# Editing a minibinder against a Dyella tail assembly chaperone

The starting design is an 86-residue minibinder whose first and fourth helices rest against its target, a tail assembly chaperone from Dyella.

Target sequence: MSTMEAFAIRQRANDGRRVALTLPDGSPTDHWLQIRSQWSDAFRQAREEAMQQVARMAQAGKAELDAALEQSLLAVRAALVSDWSFDEPCVPDNVCAFLREAPQIAELVDRAGADDQAFFGNAFASSPTG

Starting design: SEEERVERLLEVLFFILRMARLSPPEAEFLIRAILRRARRRGGLGNARIAREAARQIEGVLRRLDPSLERTLERIEEAIRRFEASQ

Predicted structure:
């Protein structure tokens, strides 16, 4: 049990980590996102919902399909964001709108969610020598 | 056009494969199999050939990783909707 517990990452994946935001020119800000890991339950569920939605669009016209693909990708990325420093409520519609207007932040969210070492470094690190 | 319809089916399948976290080489291999079969049998304008290739990809995924059951269900649904839009 205790040895297997060292491999357990679900709670940390769901809790996420704080990521500071910079302006497009690289200048620091006081703003941040709380970003879940790619292994989080919310991200897995969002991916499953996106597959379902997009599969229903296989007969759609090009413009309708392109819009559905864009929105589905934004929704999947938005599921990684559990909280933020902005005054607006951190809810899916608001997060999607922000990521649509800040594509460089959407890419940051993807990279931050995929950075397993940042979430689980203690679980993946060698035991310290005492 | 029929070629455009087939291209949209491929976009849907590629999105589903990416969401299922297949590696880029695996996803490209599967999509490339559809394109290769379509070219041999008369091009992307032949929806029946594209459907047959997509079902072959479904079969490969089922053998490769049976745990992809939800992904396979979404691929099957996409094929059914593509066929129904004729």
């Amino acid at each position: 049990m205790s040895t297997m517990e060292a491999f357990a990452i679900r709670q940390r994946a769901n809790d996420g980590r704080r990521v500071a935001l910079t302006l497009p020119d690289g200048s620091p800000t006081d703003h941040w996102l709380q970003i879940r890991s790619q292994w989080s339950d919310a991200f897995r569920q969002a991916r499953e919902e996106a597959m379902q939605q997009v599969a229903r669009m296989a007969q759609a016209g090009k413009a309708e399909l392109d819009a559905a693909l864009e929105q589905s990708l934004l929704a999947v990325r938005a599921a990684l964001v559990s909280d933020w420093s902005f005054d607006e409520p951190c809810v899916p519609d608001n997060v999607c709108a922000f990521l649509r207007e800040a594509p460089q932040i959407a890419e940051l969210v993807d990279r931050a969610g995929a950075d397993d070492q940042a979430f689980f470094g203690n679980a993946f690190a060698s035991s310290p020598t005492g | 056009s029929e070629e455009e319809r087939v291209e949209r089916l491929l976009e849907v399948l590629f999105f589903i494969l990416r969401m299922a976290r297949l590696s880029p080489p695996e996803a490209e291999f599967l999509i490339r199999a559809i394109l290769r079969r379509a070219r041999r049998r008369g091009g992307l304008g032949n929806a029946r050939i594209a459907r047959e290739a997509a079902r072959q990809i479904e079969g490969v995924l089922r053998r490769l990783d049976p745990s992809l059951e939800r992904t396979l269900e979404r691929i099957e649904e996409a094929i059914r909707r593509f066929e129904a839009s004729q």

The binder's Val12, Phe15, Ile16 and Met19 cover a largely nonpolar target surface, while its fourth helix runs alongside, from target Glu48 to Gln59. Every structure and binding outcome here is computed, not measured. Each round edits the best design so far, called the reference; edited positions are always the binder's.

## Round 1: Val12Leu and Arg81Ala

Problem: Is this variant worth synthesizing, judging by predicted affinity?

Solution: No, it is predicted to bind far worse. In the reference, Val12 nestles against target Val54, Ala58 and Leu65, and Arg81 against target Arg56 and Gln59. The variant has no reliable modelled pose. Leucine may crowd the site, but alanine's lost reach could also matter.

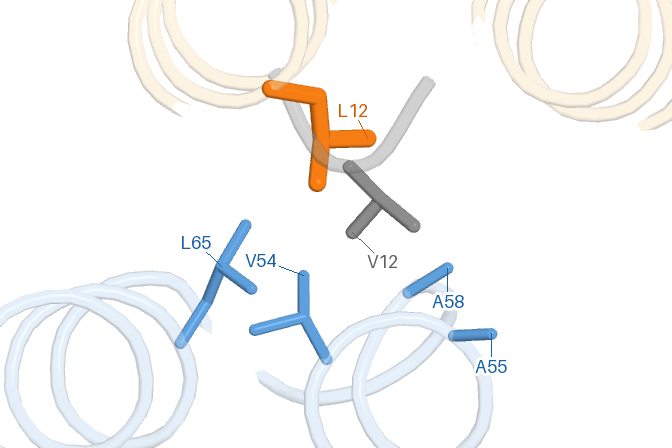
Val12Leu beside target Val54, Ala58 and Leu65, with the old side chain gray, the new orange and target residues blue. The close-ups each come from a single predicted structure, whose polar contacts are dashed; the text goes by what most predictions agree on, which may be fewer bonds.

## Round 2: Met19Gln and Arg74Tyr

Problem: How does this pair compare with the reference?

Solution: It is predicted to outperform it, and becomes the new reference. Gln19 keeps methionine's backbone hydrogen bond to target Arg47 and contact with target Met51, but leaves target Val76. Tyr74, like arginine, lies against target Met51 and Gln52, perhaps offering a better packing surface. Neither edit can be credited alone.

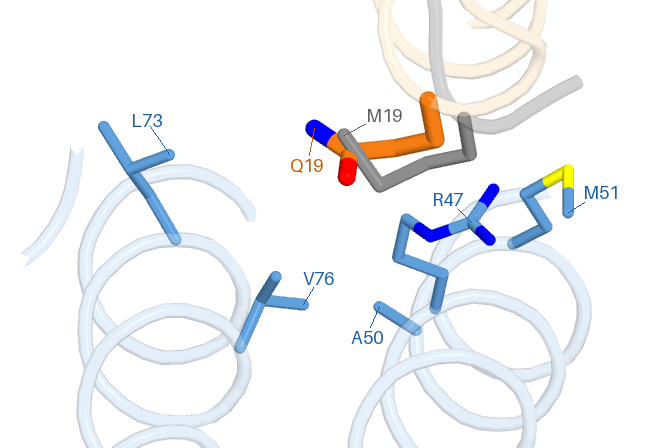
Met19Gln near target Arg47, Met51 and Val76.

## Round 3: Arg8Gln

Problem: What does Arg8Gln do to modelled affinity?

Solution: It is predicted to reduce it. Arg8, on the first helix, hydrogen-bonds to the backbone of Ala60 in a target loop. Glutamine still touches target Lys62 and Leu65 but loses that bond and contact with target Gly61, probably for lack of reach.

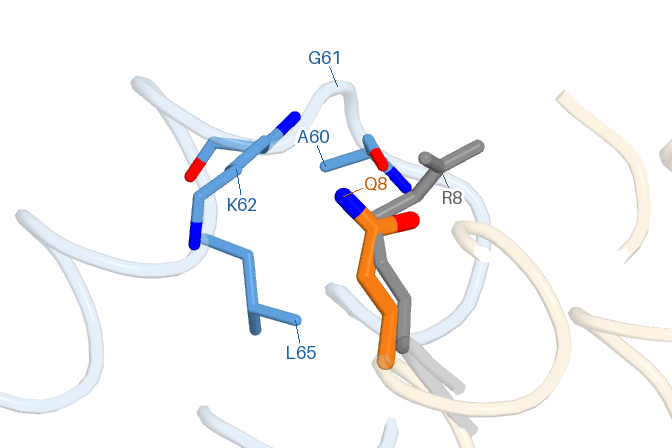
Arg8Gln beside target Ala60, Gly61, Lys62 and Leu65.

## Round 4: Val12Met and Tyr74Asn

Problem: Are these a help, a hindrance or neither?

Solution: A large predicted hindrance, with no dependable pose. Methionine may be too long for valine's place beside target Val54 and Leu65, or asparagine too small to cover target Met51.

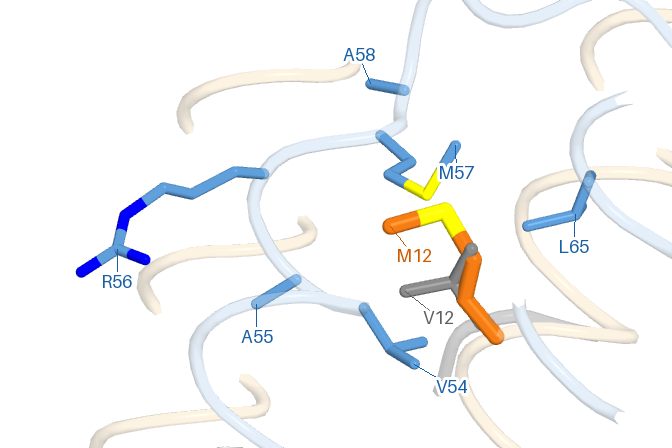
Val12Met near target Val54, Ala58 and Leu65.

## Round 5: Leu9Val and Glu11Asp

Problem: What does this pair do to computed affinity?

Solution: It sharply lowers predicted affinity, leaving the pose uncertain. Leu9 only grazes target Ala58, and Glu11 sits near the like-charged target Asp66, so contacts explain little. Both replacements favor helices less, which might unsettle the first helix.

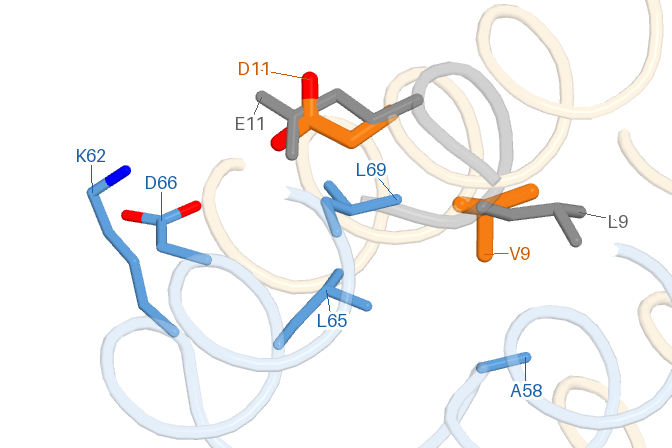
Glu11Asp and Leu9Val near target Ala58 and Asp66.

## Round 6: Arg21Gly

Problem: Is this variant worth making if the goal is higher predicted affinity?

Solution: Yes, likely worth it: predicted binding improves, and it becomes the reference. Arg21, in a binder loop, hydrogen-bonds to target Gln38 but presses against the equally positive target Arg47. Glycine gives up the bond and hardly touches that arginine. Relief from repulsion plausibly outweighs the loss.

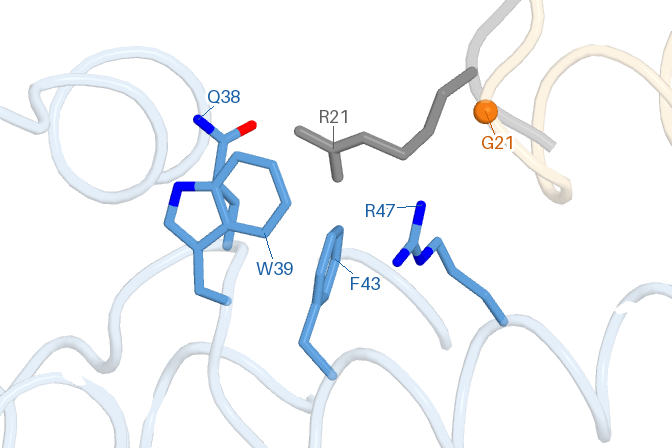
Arg21Gly near target Gln38, Trp39 and Arg47.

## Round 7: Ile16Met

Problem: How does Ile16Met measure up to the reference?

Solution: It is expected to underperform by a wide margin. Both side chains touch target Met51 and Ala55, and the binder's Phe15 even gains contact with that methionine. The contacts don't explain the drop; perhaps branched isoleucine fits more firmly.

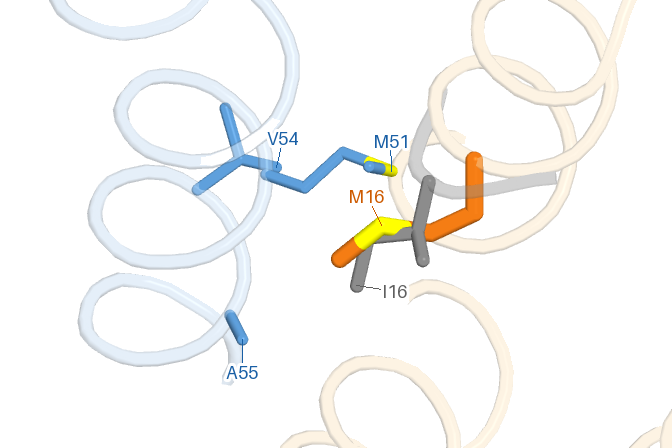
Ile16Met beside target Met51, Val54 and Ala55.

## Round 8: Phe15Tyr and Ala78Leu

Problem: What happens to modelled affinity with these edits?

Solution: It is predicted to plunge, and no convincing pose emerges. Phe15 sits among target Ala50, Val54, Leu69 and Ser72, while Ala78 meets target Ala55. An added hydroxyl or a bulky leucine could overfill either spot.

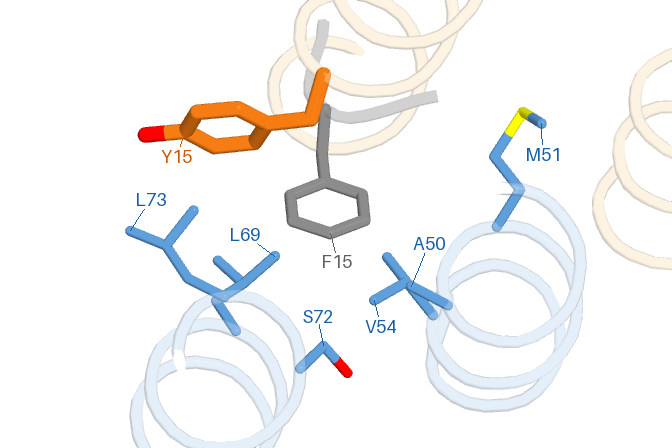
Phe15Tyr, overlaid on the earlier design's pose, among target Ala50, Val54, Leu69 and Ser72.

## Round 9: Arg8Glu

Problem: What is the verdict on Arg8Glu?

Solution: A major hindrance to predicted binding. Glutamate still touches target Lys62 and Leu65, but trades the hydrogen bond to target Ala60's backbone for one to Lys62's. As with glutamine, the Ala60 bond disappears, suggesting that arginine's long, hydrogen-donating side chain matters.

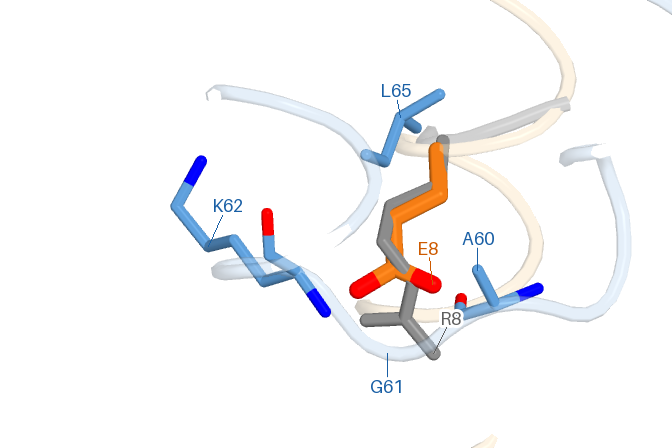
Arg8Glu beside target Ala60, Lys62 and Leu65.

## Round 10: Phe15Gln and Ala78Val

Problem: How does computed affinity respond to this pair?

Solution: It drops steeply in the prediction, with no trustworthy pose. Glutamine replaces the ring against target Val54 and Leu69 with a polar group, and valine adds bulk facing target Ala55. Either could be responsible.

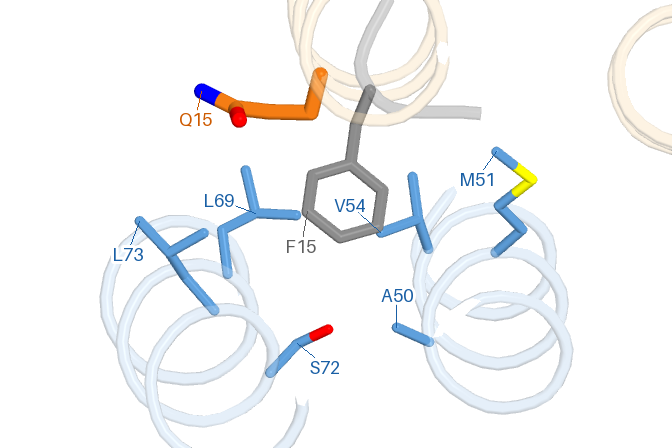
Phe15Gln among target Ala50, Val54, Leu69 and Ser72.

## Round 11: Ala20Gly and Arg70Lys

Problem: Is this pair worth synthesizing, going by predicted binding?

Solution: Yes, it is predicted to bind better, and both edits carry forward. Position 20, ending the first helix, only brushes target Met51 before and after. Lys70 hardly reaches target Glu48, giving up arginine's salt bridge. The contacts don't account for the gain, though that bridge appears dispensable.

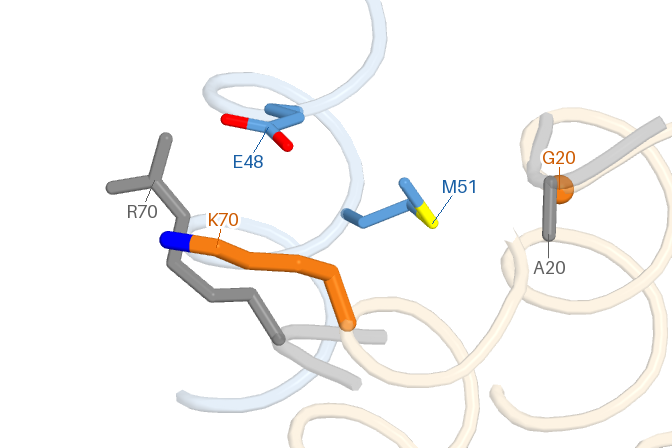
Arg70Lys and Ala20Gly near target Glu48 and Met51.

## Round 12: Phe15Leu

Problem: How does Phe15Leu fare against the reference?

Solution: It is predicted to fall far short, and cannot be placed reliably. The reference's Phe15 spans target Ala50, Val54, Leu69, Ser72 and now Leu73. Leucine is also nonpolar, so this lone edit suggests the ring's size and shape matter.

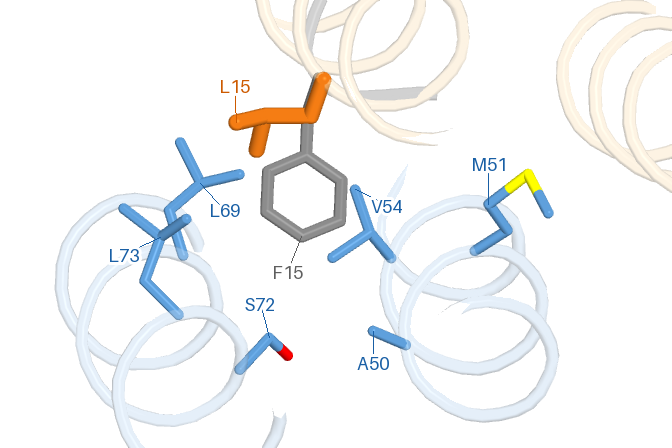
Phe15Leu, overlaid on the earlier design's pose, among target Val54, Leu69 and Leu73.

## Round 13: Glu11Lys and Phe15Met

Problem: What do these edits do to modelled affinity?

Solution: They greatly reduce predicted affinity, with no credible pose. Lysine could in principle attract target Asp66, which glutamate repels, but methionine removes the ring from target Val54 and Leu69. Given round 12, the ring is the likelier cause.

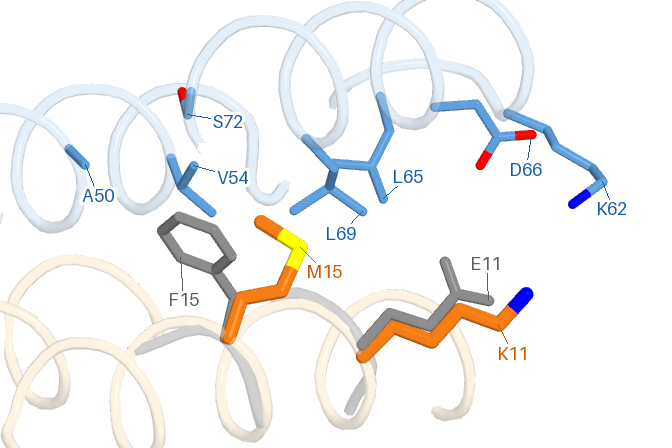
Phe15Met and Glu11Lys, overlaid on the earlier design's pose, near target Val54, Asp66 and Leu69.

## Round 14: Arg81Gln

Problem: Does Arg81Gln help, hinder or neither?

Solution: Neither, really; predicted binding is about the same, so the reference stays. Glutamine keeps arginine's contact with target Arg56 without the like charge, suggesting that repulsion costs little here.

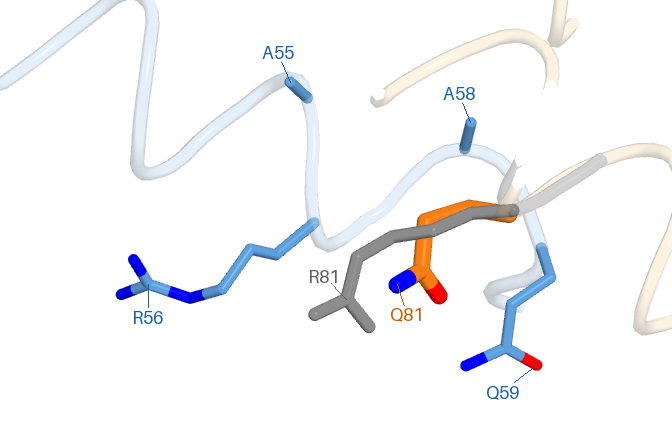
Arg81Gln near target Arg56 and Gln59.

## Round 15: Gln19Phe and Thr71Met

Problem: What is this pair's expected effect on affinity?

Solution: It lowers predicted affinity substantially. Phe19 loses one hydrogen bond to target Arg47, keeping the backbone one, and spreads onto target Ala50, Val54, Ser72, Leu73 and Val76. Meanwhile the binder's Phe15 loses target Ala50, Val54 and Ser72, suggesting the rings compete. Met71 touches target Met51 as threonine does, and its share is unknown.

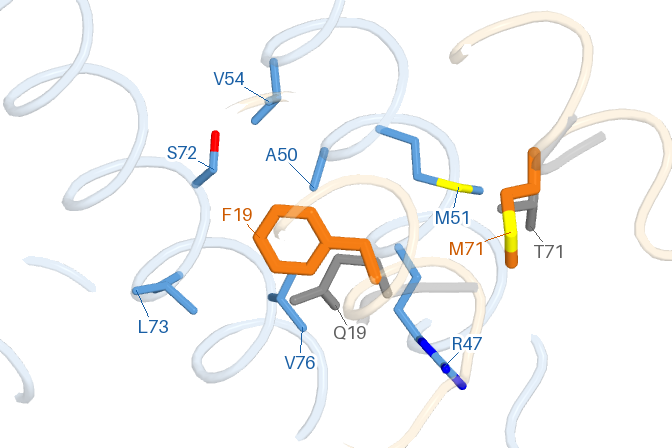
Gln19Phe and Thr71Met near target Arg47, Met51 and Val54.

## Round 16: Leu9Phe and Tyr74His

Problem: Does predicted affinity make this variant worth synthesizing?

Solution: No, it is expected to bind much worse. Phe9, like leucine, only skims target Ala58. His74 retains tyrosine's contacts with target Met51 and Gln52 and adds a hydrogen bond to target Glu48. These contacts leave the loss unexplained.

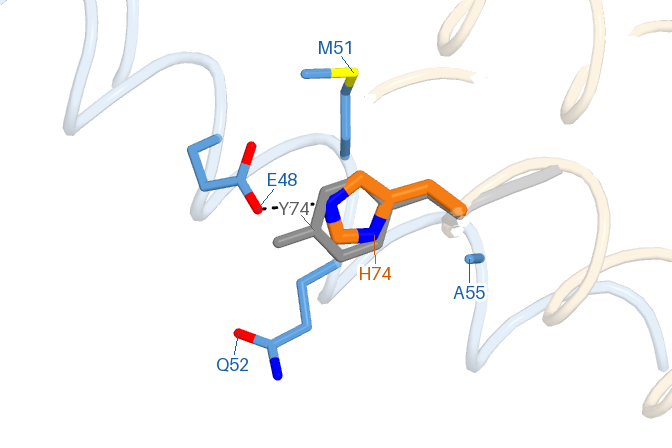
Tyr74His beside target Glu48, Met51 and Gln52.

## The final design

The round 11 design is best overall, carrying Met19Gln, Ala20Gly, Arg21Gly, Arg70Lys and Arg74Tyr. It is predicted to bind far better than the start, with a confidently modelled interface.

Final design: SEEERVERLLEVLFFILRQGGLSPPEAEFLIRAILRRARRRGGLGNARIAREAARQIEGVLRRLDPSLEKTLEYIEEAIRRFEASQ

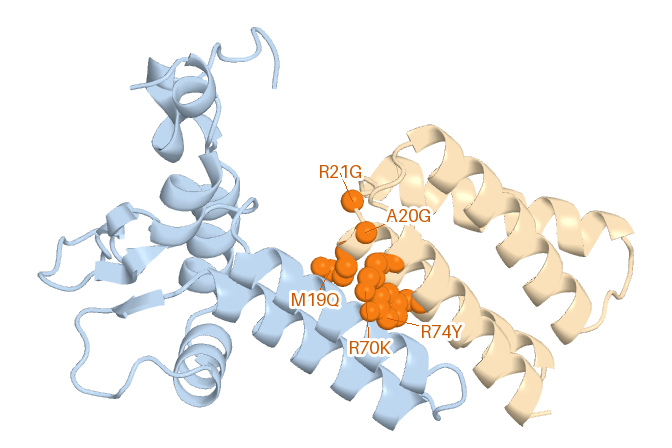
The final complex, target pale blue and binder pale orange, with side chains that differ from the start as orange spheres.

## What this target wants

The predictions favor a closely fitted nonpolar core on the binder's first helix: phenylalanine at 15 against target Val54 and Leu69, and isoleucine at 16 against target Met51 and Ala55. At the edges, they favor arginine at 8 reaching the target's Ala60 backbone and glycine at 21 beside target Arg47. Position 81 accepts arginine or glutamine.

Paired edits point, less certainly, to compact Val12 and Ala78, polar Gln19 bonding to target Arg47, and Tyr74 covering target Met51.

The predictions argue against shortening position 8, replacing or crowding the Phe15 ring, and putting positive charge at 21. Extra contacts alone are a poor guide: fit appears to matter more.